# Antibody Fv variants against a ketosteroid isomerase-like protein

The target was a ketosteroid isomerase-like protein from Microbacteriaceae.

Target sequence: MTDSLPTDRSTSEMTPEVLAAFSDAWTRHDLEALMSHVTDDCVYSASVGPEPGQTWSGKEQVREGFAIMLAFDTGHERHEEENPIIAGPRGAATWSFTGPGPDGTTQTTRGCDIYEFRGGKIARKDAFRKVYQADLHQ

Starting Fv, numbered sequentially along each chain: VH: QVQLQESGPGLVKPSQTLSLTCSFSGFSLDESYNGVGWIRQPSGKGLEWLAHIFYDDDRSYNPSLKSRLTISKDTSKNQVSLKITSVTAADTAVYFCAHILFLIPAMDYWGQGTLVTVSS VL: DIQMTQSTSSLSASVGDRVTITCRASQSVNRILNWYQQKPGKAVKLLIYYASKLQSGVPSRFSGSGSGTDYTLTISSLQQEDFATYFCQQISGGVSTFGQGTKLEIK

The two are predicted to dock like this:
Amino acid sequence: MTDSLPTDRSTSEMTPEVLAAFSDAWTRHDLEALMSHVTDDCVYSASVGPEPGQTWSGKEQVREGFAIMLAFDTGHERHEEENPIIAGPRGAATWSFTGPGPDGTTQTTRGCDIYEFRGGKIARKDAFRKVYQADLHQ
Amino acid sequence: QVQLQESGPGLVKPSQTLSLTCSFSGFSLDESYNGVGWIRQPSGKGLEWLAHIFYDDDRSYNPSLKSRLTISKDTSKNQVSLKITSVTAADTAVYFCAHILFLIPAMDYWGQGTLVTVSS
Amino acid sequence: DIQMTQSTSSLSASVGDRVTITCRASQSVNRILNWYQQKPGKAVKLLIYYASKLQSGVPSRFSGSGSGTDYTLTISSLQQEDFATYFCQQISGGVSTFGQGTKLEIK
């Protein structure tokens, strides 16, 4: 009964306010703010890339991955759904980008992120994107 | 091996619409992370990015030209098209298309270019 | 809109020289900066991406460096075939901008 040094069960759990700050950093294209919210060993899997999606591991690779993804955010209006799911060390959020389509009309791309949290930071961000197929002949 | 080739009208009259086609091989716009961009170069001047389109229909346009540009793809033909409306002499240039590898990101293979002259 | 400035429009050098070409962005580009080589009659060629990564098939005498707003392309020992115009390129917010180019003339 004397080994009472609890491994830090802390209790720095992810909060809606902190996750919202991370989402806001995407909207502001603020790479350093994004990086402040991830763990040193973070794994980021993008919603795009070769099968099963591009993955960056560790803080320096994740910085590169975020920079790449920010570079292709174009005049689209980013929208994060209210009330993301936070369930202890896990979470989920949906998002969309809305911008110009092929004939000048508005086009929306929808997706979601699945998170793992540790110490109030993101240890894993696994991103998924809906694929729209307007004409299914095959 | 990735190859791209531009085709266009050669000569276009002022106020008309310039239509360009990029035909490519060695990749498909049905596959993730591939894109095609358009770049132009007026004689004796630098490179000016115009637009790009990716496999998922994500599009971007040069903000100074956006109202005049339309990019589209035909994935079954391995083609990407660019239209530029209301052309003037300032649109005279060599026009290039290039493959974009999204996750680099960079334009890693270019066509040879096609000259378009806007003249009465 | 991010402006890319290559302060030297033309540069003369001899075979064997070390050559440095600079590129400055009007604001940080997070190392999303590429270098291209253009020769007359040839397709434009990617040399360097993400500021410092060498494209496959590009000779190791080419290198890139920099962060934030200031970037350089270096040719460690200039060869006859390196006569060309060199462009930097940034990508930010889905928008791409090229520098105006630096023409390298070999004496």

All structures and binding effects described here were predicted by computation, not measured.

## Heavy-chain p.Arg59Val/p.Ile104His

With heavy-chain p.Arg59Val/p.Ile104His, computed binding went up, and this variant became the parent sequence. Arg59 had rested against target Gly101 and Pro102, whereas valine only grazed target Thr74 and Pro100. Position 104 lost a faint contact with target Ile68. Elsewhere, heavy-chain Ile100 reached target Phe72, and light-chain Gly93 gained a backbone hydrogen bond to target Leu70. The benefit may have been indirect, and neither edit was tested alone.

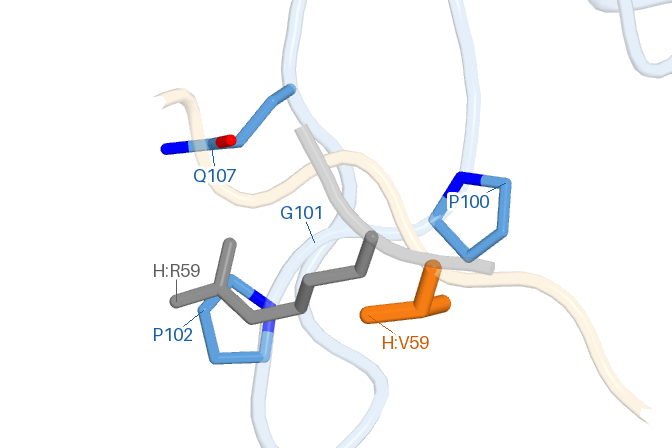
Heavy-chain p.Arg59Val, with the old side chain gray, the new one orange, and target Pro100, Gly101, Pro102 and Gln107 blue. The close-ups each come from a single predicted structure, whose polar contacts are dashed; a bond that most other predictions lack is treated as absent in the text.

## Light-chain p.Tyr50Ser/p.Ser92His

Light-chain p.Tyr50Ser/p.Ser92His was predicted to weaken binding greatly. Tyr50 had lain against target Glu64, and Ser92 had brushed target Leu70 and Ala71. The variant could not be placed reliably, so lost aromatic packing and crowding by histidine remained only possible explanations.

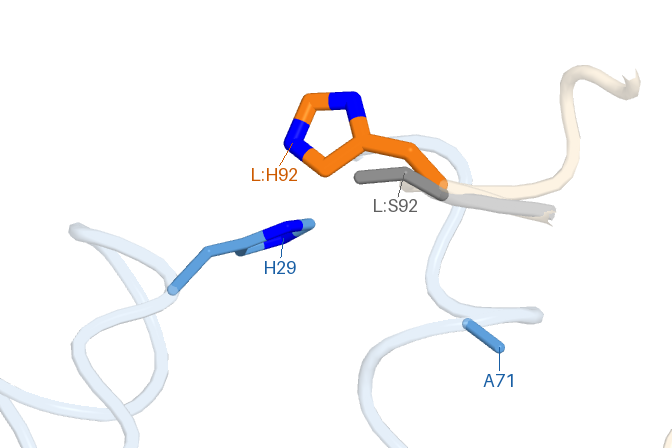
Light-chain p.Ser92His, overlaid on the parent pose, near target His29 and Ala71.

## Heavy-chain p.Asp56Gly

The single edit heavy-chain p.Asp56Gly was computed to be unfavorable. Aspartate had formed a salt bridge with target Arg129, while glycine made no lasting contact. The Fv shifted, drawing heavy-chain His52 and Phe54 off target Phe72. The charge pair probably helped position CDR-H2, although glycine's flexibility could also have mattered.

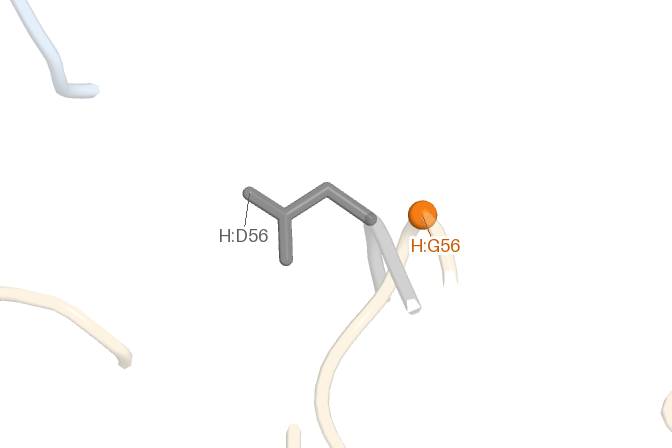
Heavy-chain p.Asp56Gly, with the parent Fv overlaid on the variant's pose.

## Heavy-chain p.Tyr33Arg/p.Phe102Tyr

The heavy-chain p.Tyr33Arg/p.Phe102Tyr variant was a far poorer predicted binder. Position 33 kept target Pro50 but lost Gly49, and position 102 kept target Val48 and Phe72 but lost Met69. The pose moved, again parting heavy-chain His52 and Phe54 from Phe72. A hydroxyl may have suited this nonpolar patch poorly, but the arginine could equally have been responsible.

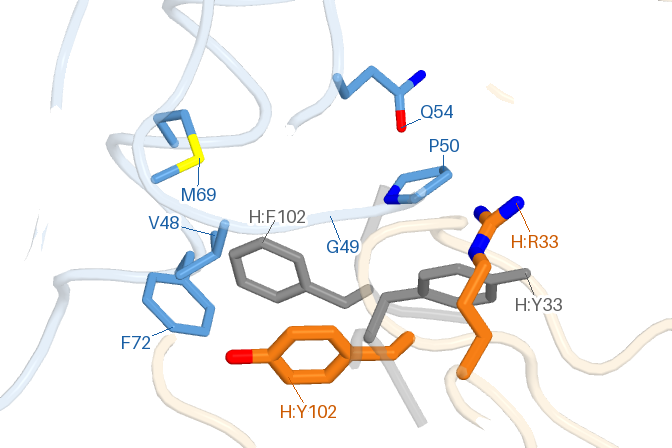
Heavy-chain p.Tyr33Arg/p.Phe102Tyr with target Val48, Gly49, Pro50, Met69 and Phe72.

## Light-chain p.Ser92Leu/p.Gly93Ala

Computed binding went down sharply with light-chain p.Ser92Leu/p.Gly93Ala. In the parent sequence, Ser92 skimmed target Leu70 and Ala71, and Gly93 hydrogen-bonded to their backbone. No dependable pose emerged for the variant. Enlarging both neighbors may have hindered the close approach of CDR-L3.

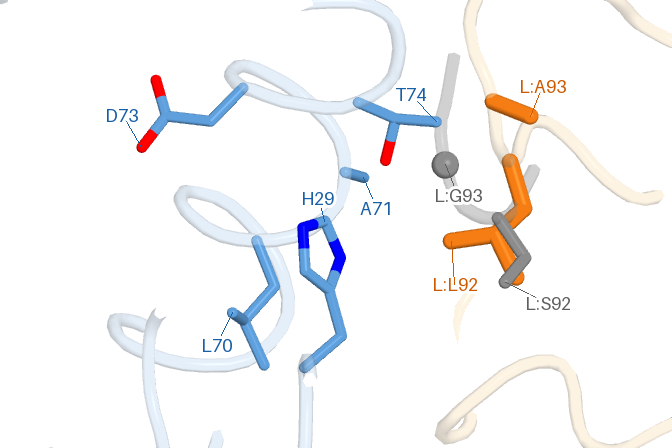
Light-chain p.Ser92Leu/p.Gly93Ala with target His29, Leu70, Ala71, Asp73 and Thr74.

## Heavy-chain p.Tyr33Glu / light-chain p.Asn30Tyr

Combining heavy-chain p.Tyr33Glu with light-chain p.Asn30Tyr was predicted to destabilize the complex severely. Glu33 retained target Pro50 but not Gly49. Asn30 had touched target Leu31; tyrosine instead hydrogen-bonded to target His29 and spread over Ala67, Leu70 and Ala71. The Fv shifted and CDR-H2 lost packing against target Phe72 and Pro102, which apparently outweighed the new contacts.

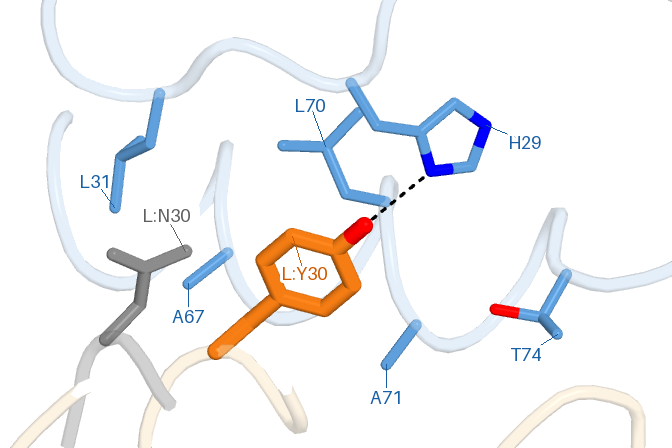
Light-chain p.Asn30Tyr with target His29, Leu31, Ala67, Leu70 and Ala71.

## Heavy-chain p.Phe54Tyr/p.Ile100Ala

Heavy-chain p.Phe54Tyr/p.Ile100Ala was computed to be highly unfavorable. Both original side chains had pressed against target Phe72, and neither replacement held a steady contact. In the altered pose, heavy-chain His52 also left that ring. Adding a hydroxyl while shortening a neighbor probably disrupted the nonpolar enclosure of Phe72.

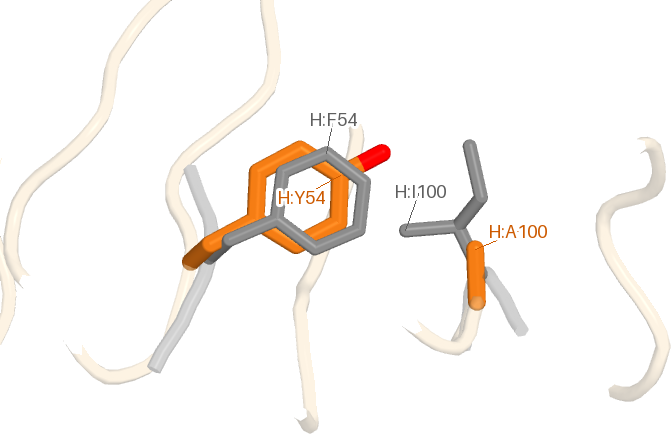
Heavy-chain p.Phe54Tyr/p.Ile100Ala, with the parent Fv overlaid on the variant's pose.

## Heavy-chain p.Tyr33Glu/p.Pro105Leu

Heavy-chain p.Tyr33Glu/p.Pro105Leu was predicted to strengthen binding, and both edits entered the parent sequence. Glu33 lay against target Gly49 and Pro50 as tyrosine had, so that contact did not require a ring. Leu105 kept target Ile68 and exchanged Phe72 for Ala71, a nonpolar helical surface suited to leucine. Heavy-chain Tyr61 gained target Pro100, while heavy-chain Asp58 replaced His52 and Ile100 against target Phe72. The two edits' contributions could not be separated.

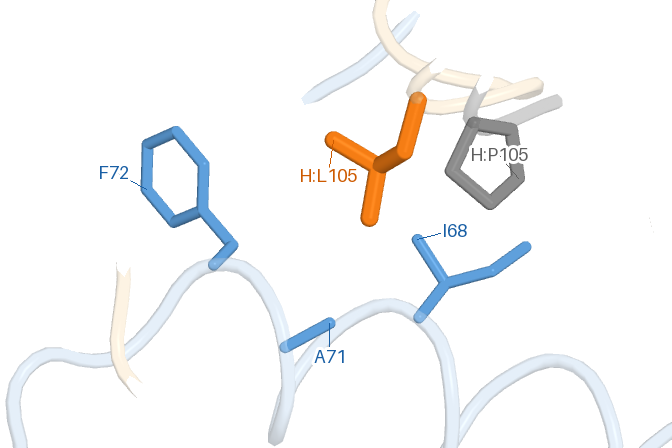
Heavy-chain p.Pro105Leu with target Ile68, Ala71 and Phe72.

## Heavy-chain p.Tyr55Trp

Computed binding was essentially unchanged by heavy-chain p.Tyr55Trp, which was not carried forward. Tyrosine had only skirted target Val48 and Gly49, whereas the larger indole settled against Val48. The closer packing brought no evident benefit.

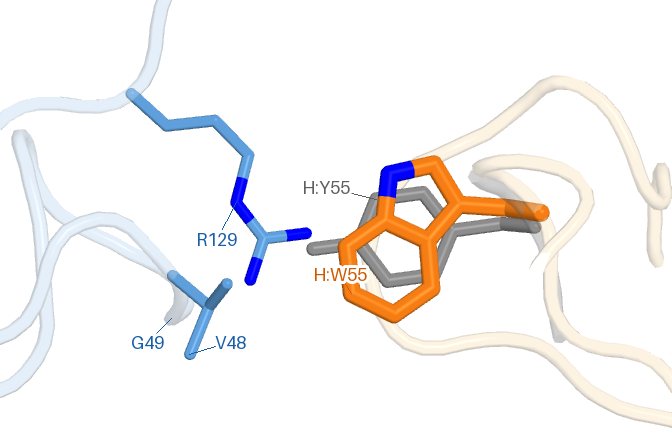
Heavy-chain p.Tyr55Trp with target Val48, Gly49 and Arg129.

## Heavy-chain p.Phe54Tyr / light-chain p.Gly93Tyr

Heavy-chain p.Phe54Tyr with light-chain p.Gly93Tyr gave a poorer predicted binder. Position 54 all but lost target Phe72. Tyr93 gave up glycine's backbone hydrogen bond to target Ala71, bonding instead to target Thr74 and leaning on His29. Light-chain Ile91 also left Ala71. Either edit could have loosened the fit around the end of this target helix.

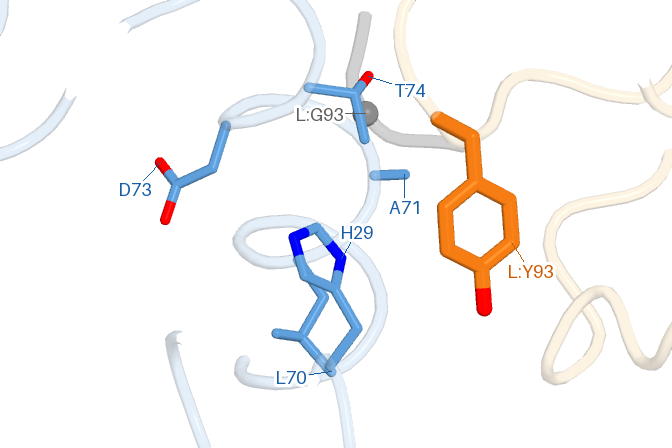
Light-chain p.Gly93Tyr with target His29, Leu70, Ala71, Asp73 and Thr74.

## Heavy-chain p.Phe54Glu/p.Asp58Tyr

Heavy-chain p.Phe54Glu/p.Asp58Tyr was computed to be roughly neutral, and the parent sequence stood. Glu54 still met target Phe72. Tyr58 left that ring to lie along target Phe97, Gly99, Gln107 and Thr109, hydrogen-bonding to Phe97 and Thr109. These gains may have been offset by losing the aromatic ring at 54 or the backbone hydrogen bond between heavy-chain Asp56 and target Gln107.

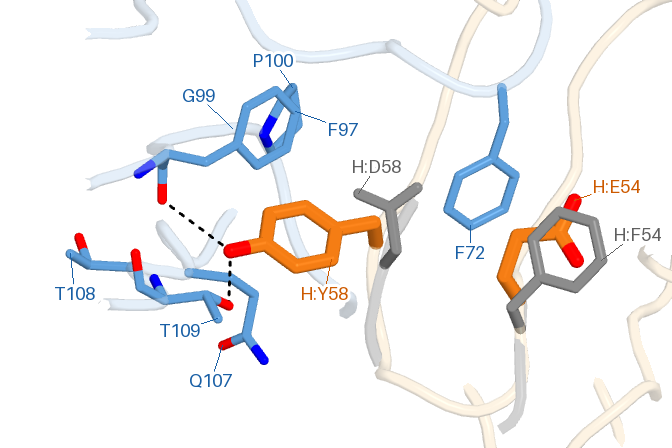
Heavy-chain p.Phe54Glu/p.Asp58Tyr with target Phe72, Phe97, Gly99, Gln107 and Thr109.

## Heavy-chain p.Val59Ile/p.Leu105Ile

With heavy-chain p.Val59Ile/p.Leu105Ile, computed binding went down. By this stage Val59 sat against target Pro100, Gly101 and Pro102, with a backbone hydrogen bond to Pro100; isoleucine scarcely engaged them. Ile105 kept target Ile68 and traded Ala71 for Phe72. Heavy-chain Ile71 also lost its backbone bond to target Asp103. Extra bulk at 59 may have pushed this target segment away, though that edit was not isolated.

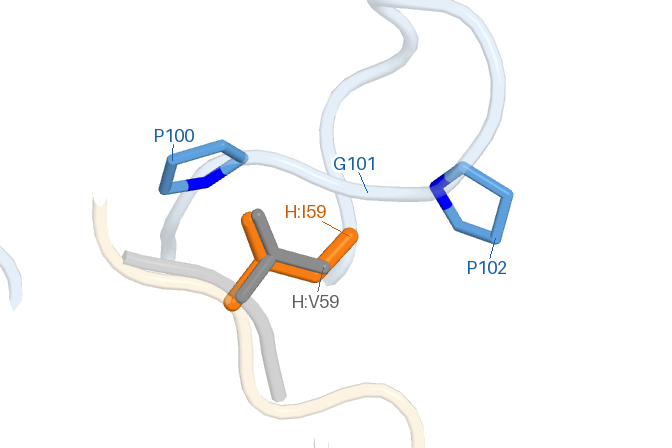
Heavy-chain p.Val59Ile with target Pro100, Gly101 and Pro102.

## Light-chain p.Asn30Asp/p.Gly93Ala

Light-chain p.Asn30Asp/p.Gly93Ala left predicted binding about level and was not retained. Asp30, similar in shape to asparagine, stayed against target Leu31. Ala93 lost the backbone hydrogen bond to target Ala71 and made only glancing contacts. Alanine was therefore tolerated here, suggesting that its earlier result depended on light-chain p.Ser92Leu or on the earlier parent sequence.

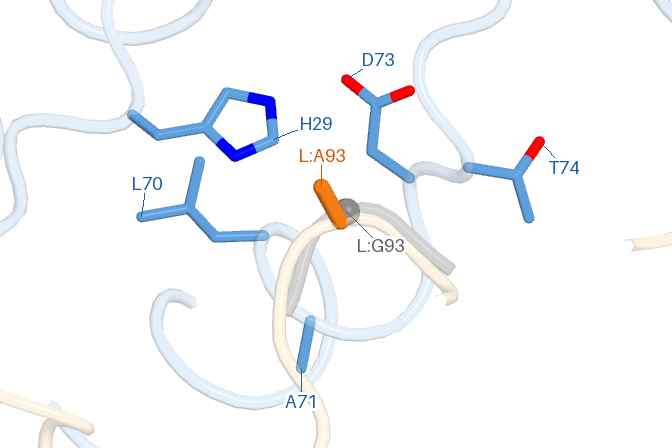
Light-chain p.Gly93Ala with target His29, Leu70, Ala71, Asp73 and Thr74.

## Light-chain p.Gly93Leu

On its own, light-chain p.Gly93Leu was predicted to destabilize the complex greatly. Leucine preserved the backbone hydrogen bond to target Ala71 and added packing against target Phe72 and His76. However, heavy-chain Phe54 and Asp58 lost Phe72, and heavy-chain Ile53 lost target Pro102. The bulky side chain seemed to gain its contacts at the heavy chain's expense.

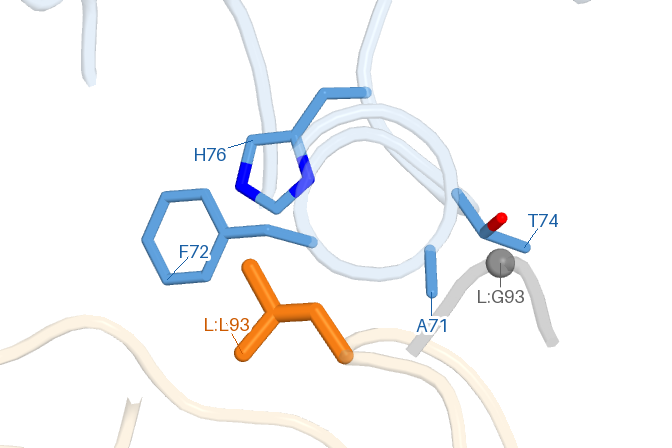
Light-chain p.Gly93Leu, with the parent Fv overlaid on the variant's pose, near target Ala71, Phe72, Thr74 and His76.

## Heavy-chain p.Leu105Ala

Heavy-chain p.Leu105Ala produced a better predicted binder, which became the parent sequence. Leucine had covered target Ile68 and Ala71, whereas alanine met target Phe72. Heavy-chain His52 and light-chain Ile91 also closed onto that ring, although heavy-chain Asp58 left it and Glu33 loosened from target Gly49 and Pro50. The small methyl group plausibly gave both chains room to settle around Phe72.

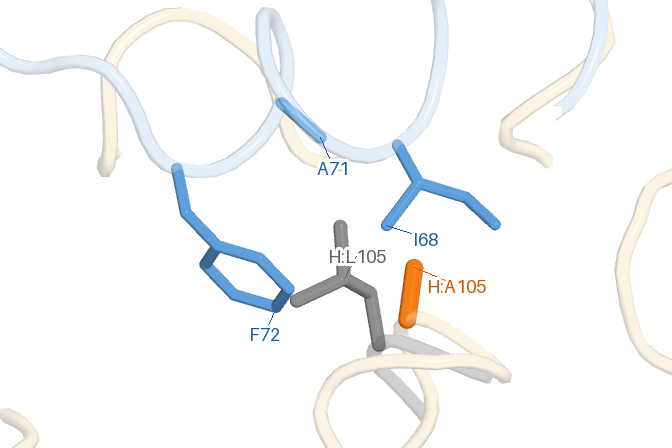
Heavy-chain p.Leu105Ala with target Ile68, Ala71 and Phe72.

## Heavy-chain p.Glu33Asp/p.Phe102Leu

Computed binding held about steady with heavy-chain p.Glu33Asp/p.Phe102Leu, and neither edit was kept. Both acids at 33 merely brushed target Gly49 and Pro50. Phe102 had spanned target Val48, Ile68, Met69 and Phe72, while leucine retained only Phe72. The contacts did not explain why this loss was tolerated.

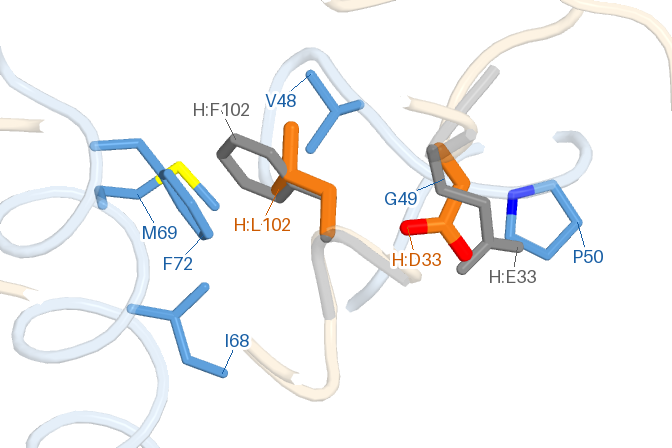
Heavy-chain p.Glu33Asp/p.Phe102Leu with target Val48, Gly49, Pro50, Ile68, Met69 and Phe72.

## Heavy-chain p.Ala105Asp / light-chain p.Ile91Trp

Together, heavy-chain p.Ala105Asp and light-chain p.Ile91Trp were predicted to weaken binding drastically. Both original residues had adjoined target Phe72, with Ile91 also against target Ala71. The variant's pose was too uncertain to interpret, but a buried charge or an oversized indole could have disturbed this nonpolar junction.

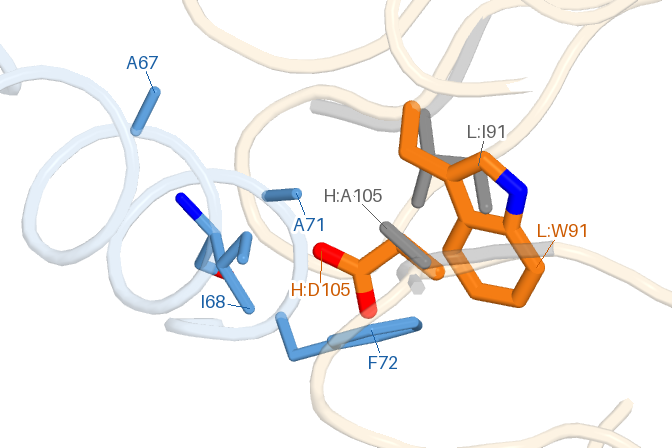
Heavy-chain p.Ala105Asp and light-chain p.Ile91Trp, overlaid on the parent pose, near target Ala67, Ile68, Ala71 and Phe72.

## Final sequence and target preferences

The best design carried heavy-chain p.Tyr33Glu/p.Arg59Val/p.Ile104His/p.Pro105Ala with an unchanged light chain. It was a far better predicted binder than the start, and its interface was modelled with confidence.

Final Fv: VH: QVQLQESGPGLVKPSQTLSLTCSFSGFSLDESENGVGWIRQPSGKGLEWLAHIFYDDDVSYNPSLKSRLTISKDTSKNQVSLKITSVTAADTAVYFCAHILFLHAAMDYWGQGTLVTVSS VL: DIQMTQSTSSLSASVGDRVTITCRASQSVNRILNWYQQKPGKAVKLLIYYASKLQSGVPSRFSGSGSGTDYTLTISSLQQEDFATYFCQQISGGVSTFGQGTKLEIK

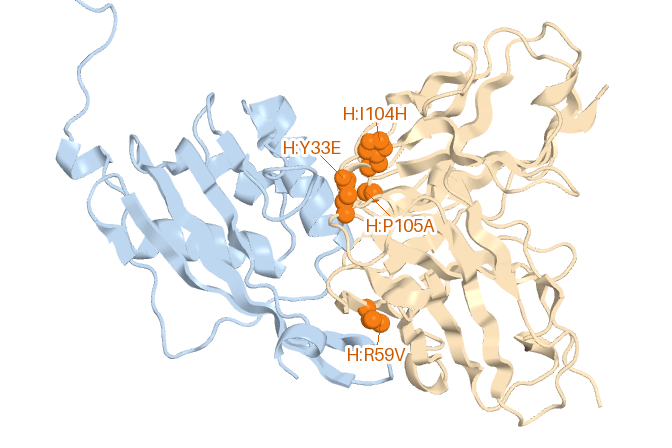
The final complex, with the target pale blue, the Fv pale orange, and side chains differing from the start as orange spheres.

The predictions favored a snug, largely nonpolar enclosure of target Phe72 by heavy-chain His52, Phe54, Phe102 and Ala105 and light-chain Ile91. In the heavy chain, alanine was preferred to leucine at 105, and leucine was tolerated at 102 in a paired edit.

Around this core, they favored an acidic heavy-chain Asp56 facing target Arg129, a compact heavy-chain Val59 against target Pro100 to Pro102, and a small light-chain residue 93 beside the backbone of target Ala71. The final model also placed light-chain Tyr50 and Lys53 at target Glu64, and heavy-chain framework residues 70 to 72 at target Asp103, though none was tested alone.

The predictions argued against removing the heavy-chain Asp56 side chain or adding a bulky one at light-chain 93. Less certainly, because the edits came in pairs, they disfavored tyrosine at heavy-chain 54 or 102, aspartate at heavy-chain 105, and large replacements at light-chain 30, 91 or 92. Added contacts did not raise computed binding in any variant where heavy-chain Phe54 lost its hold on target Phe72.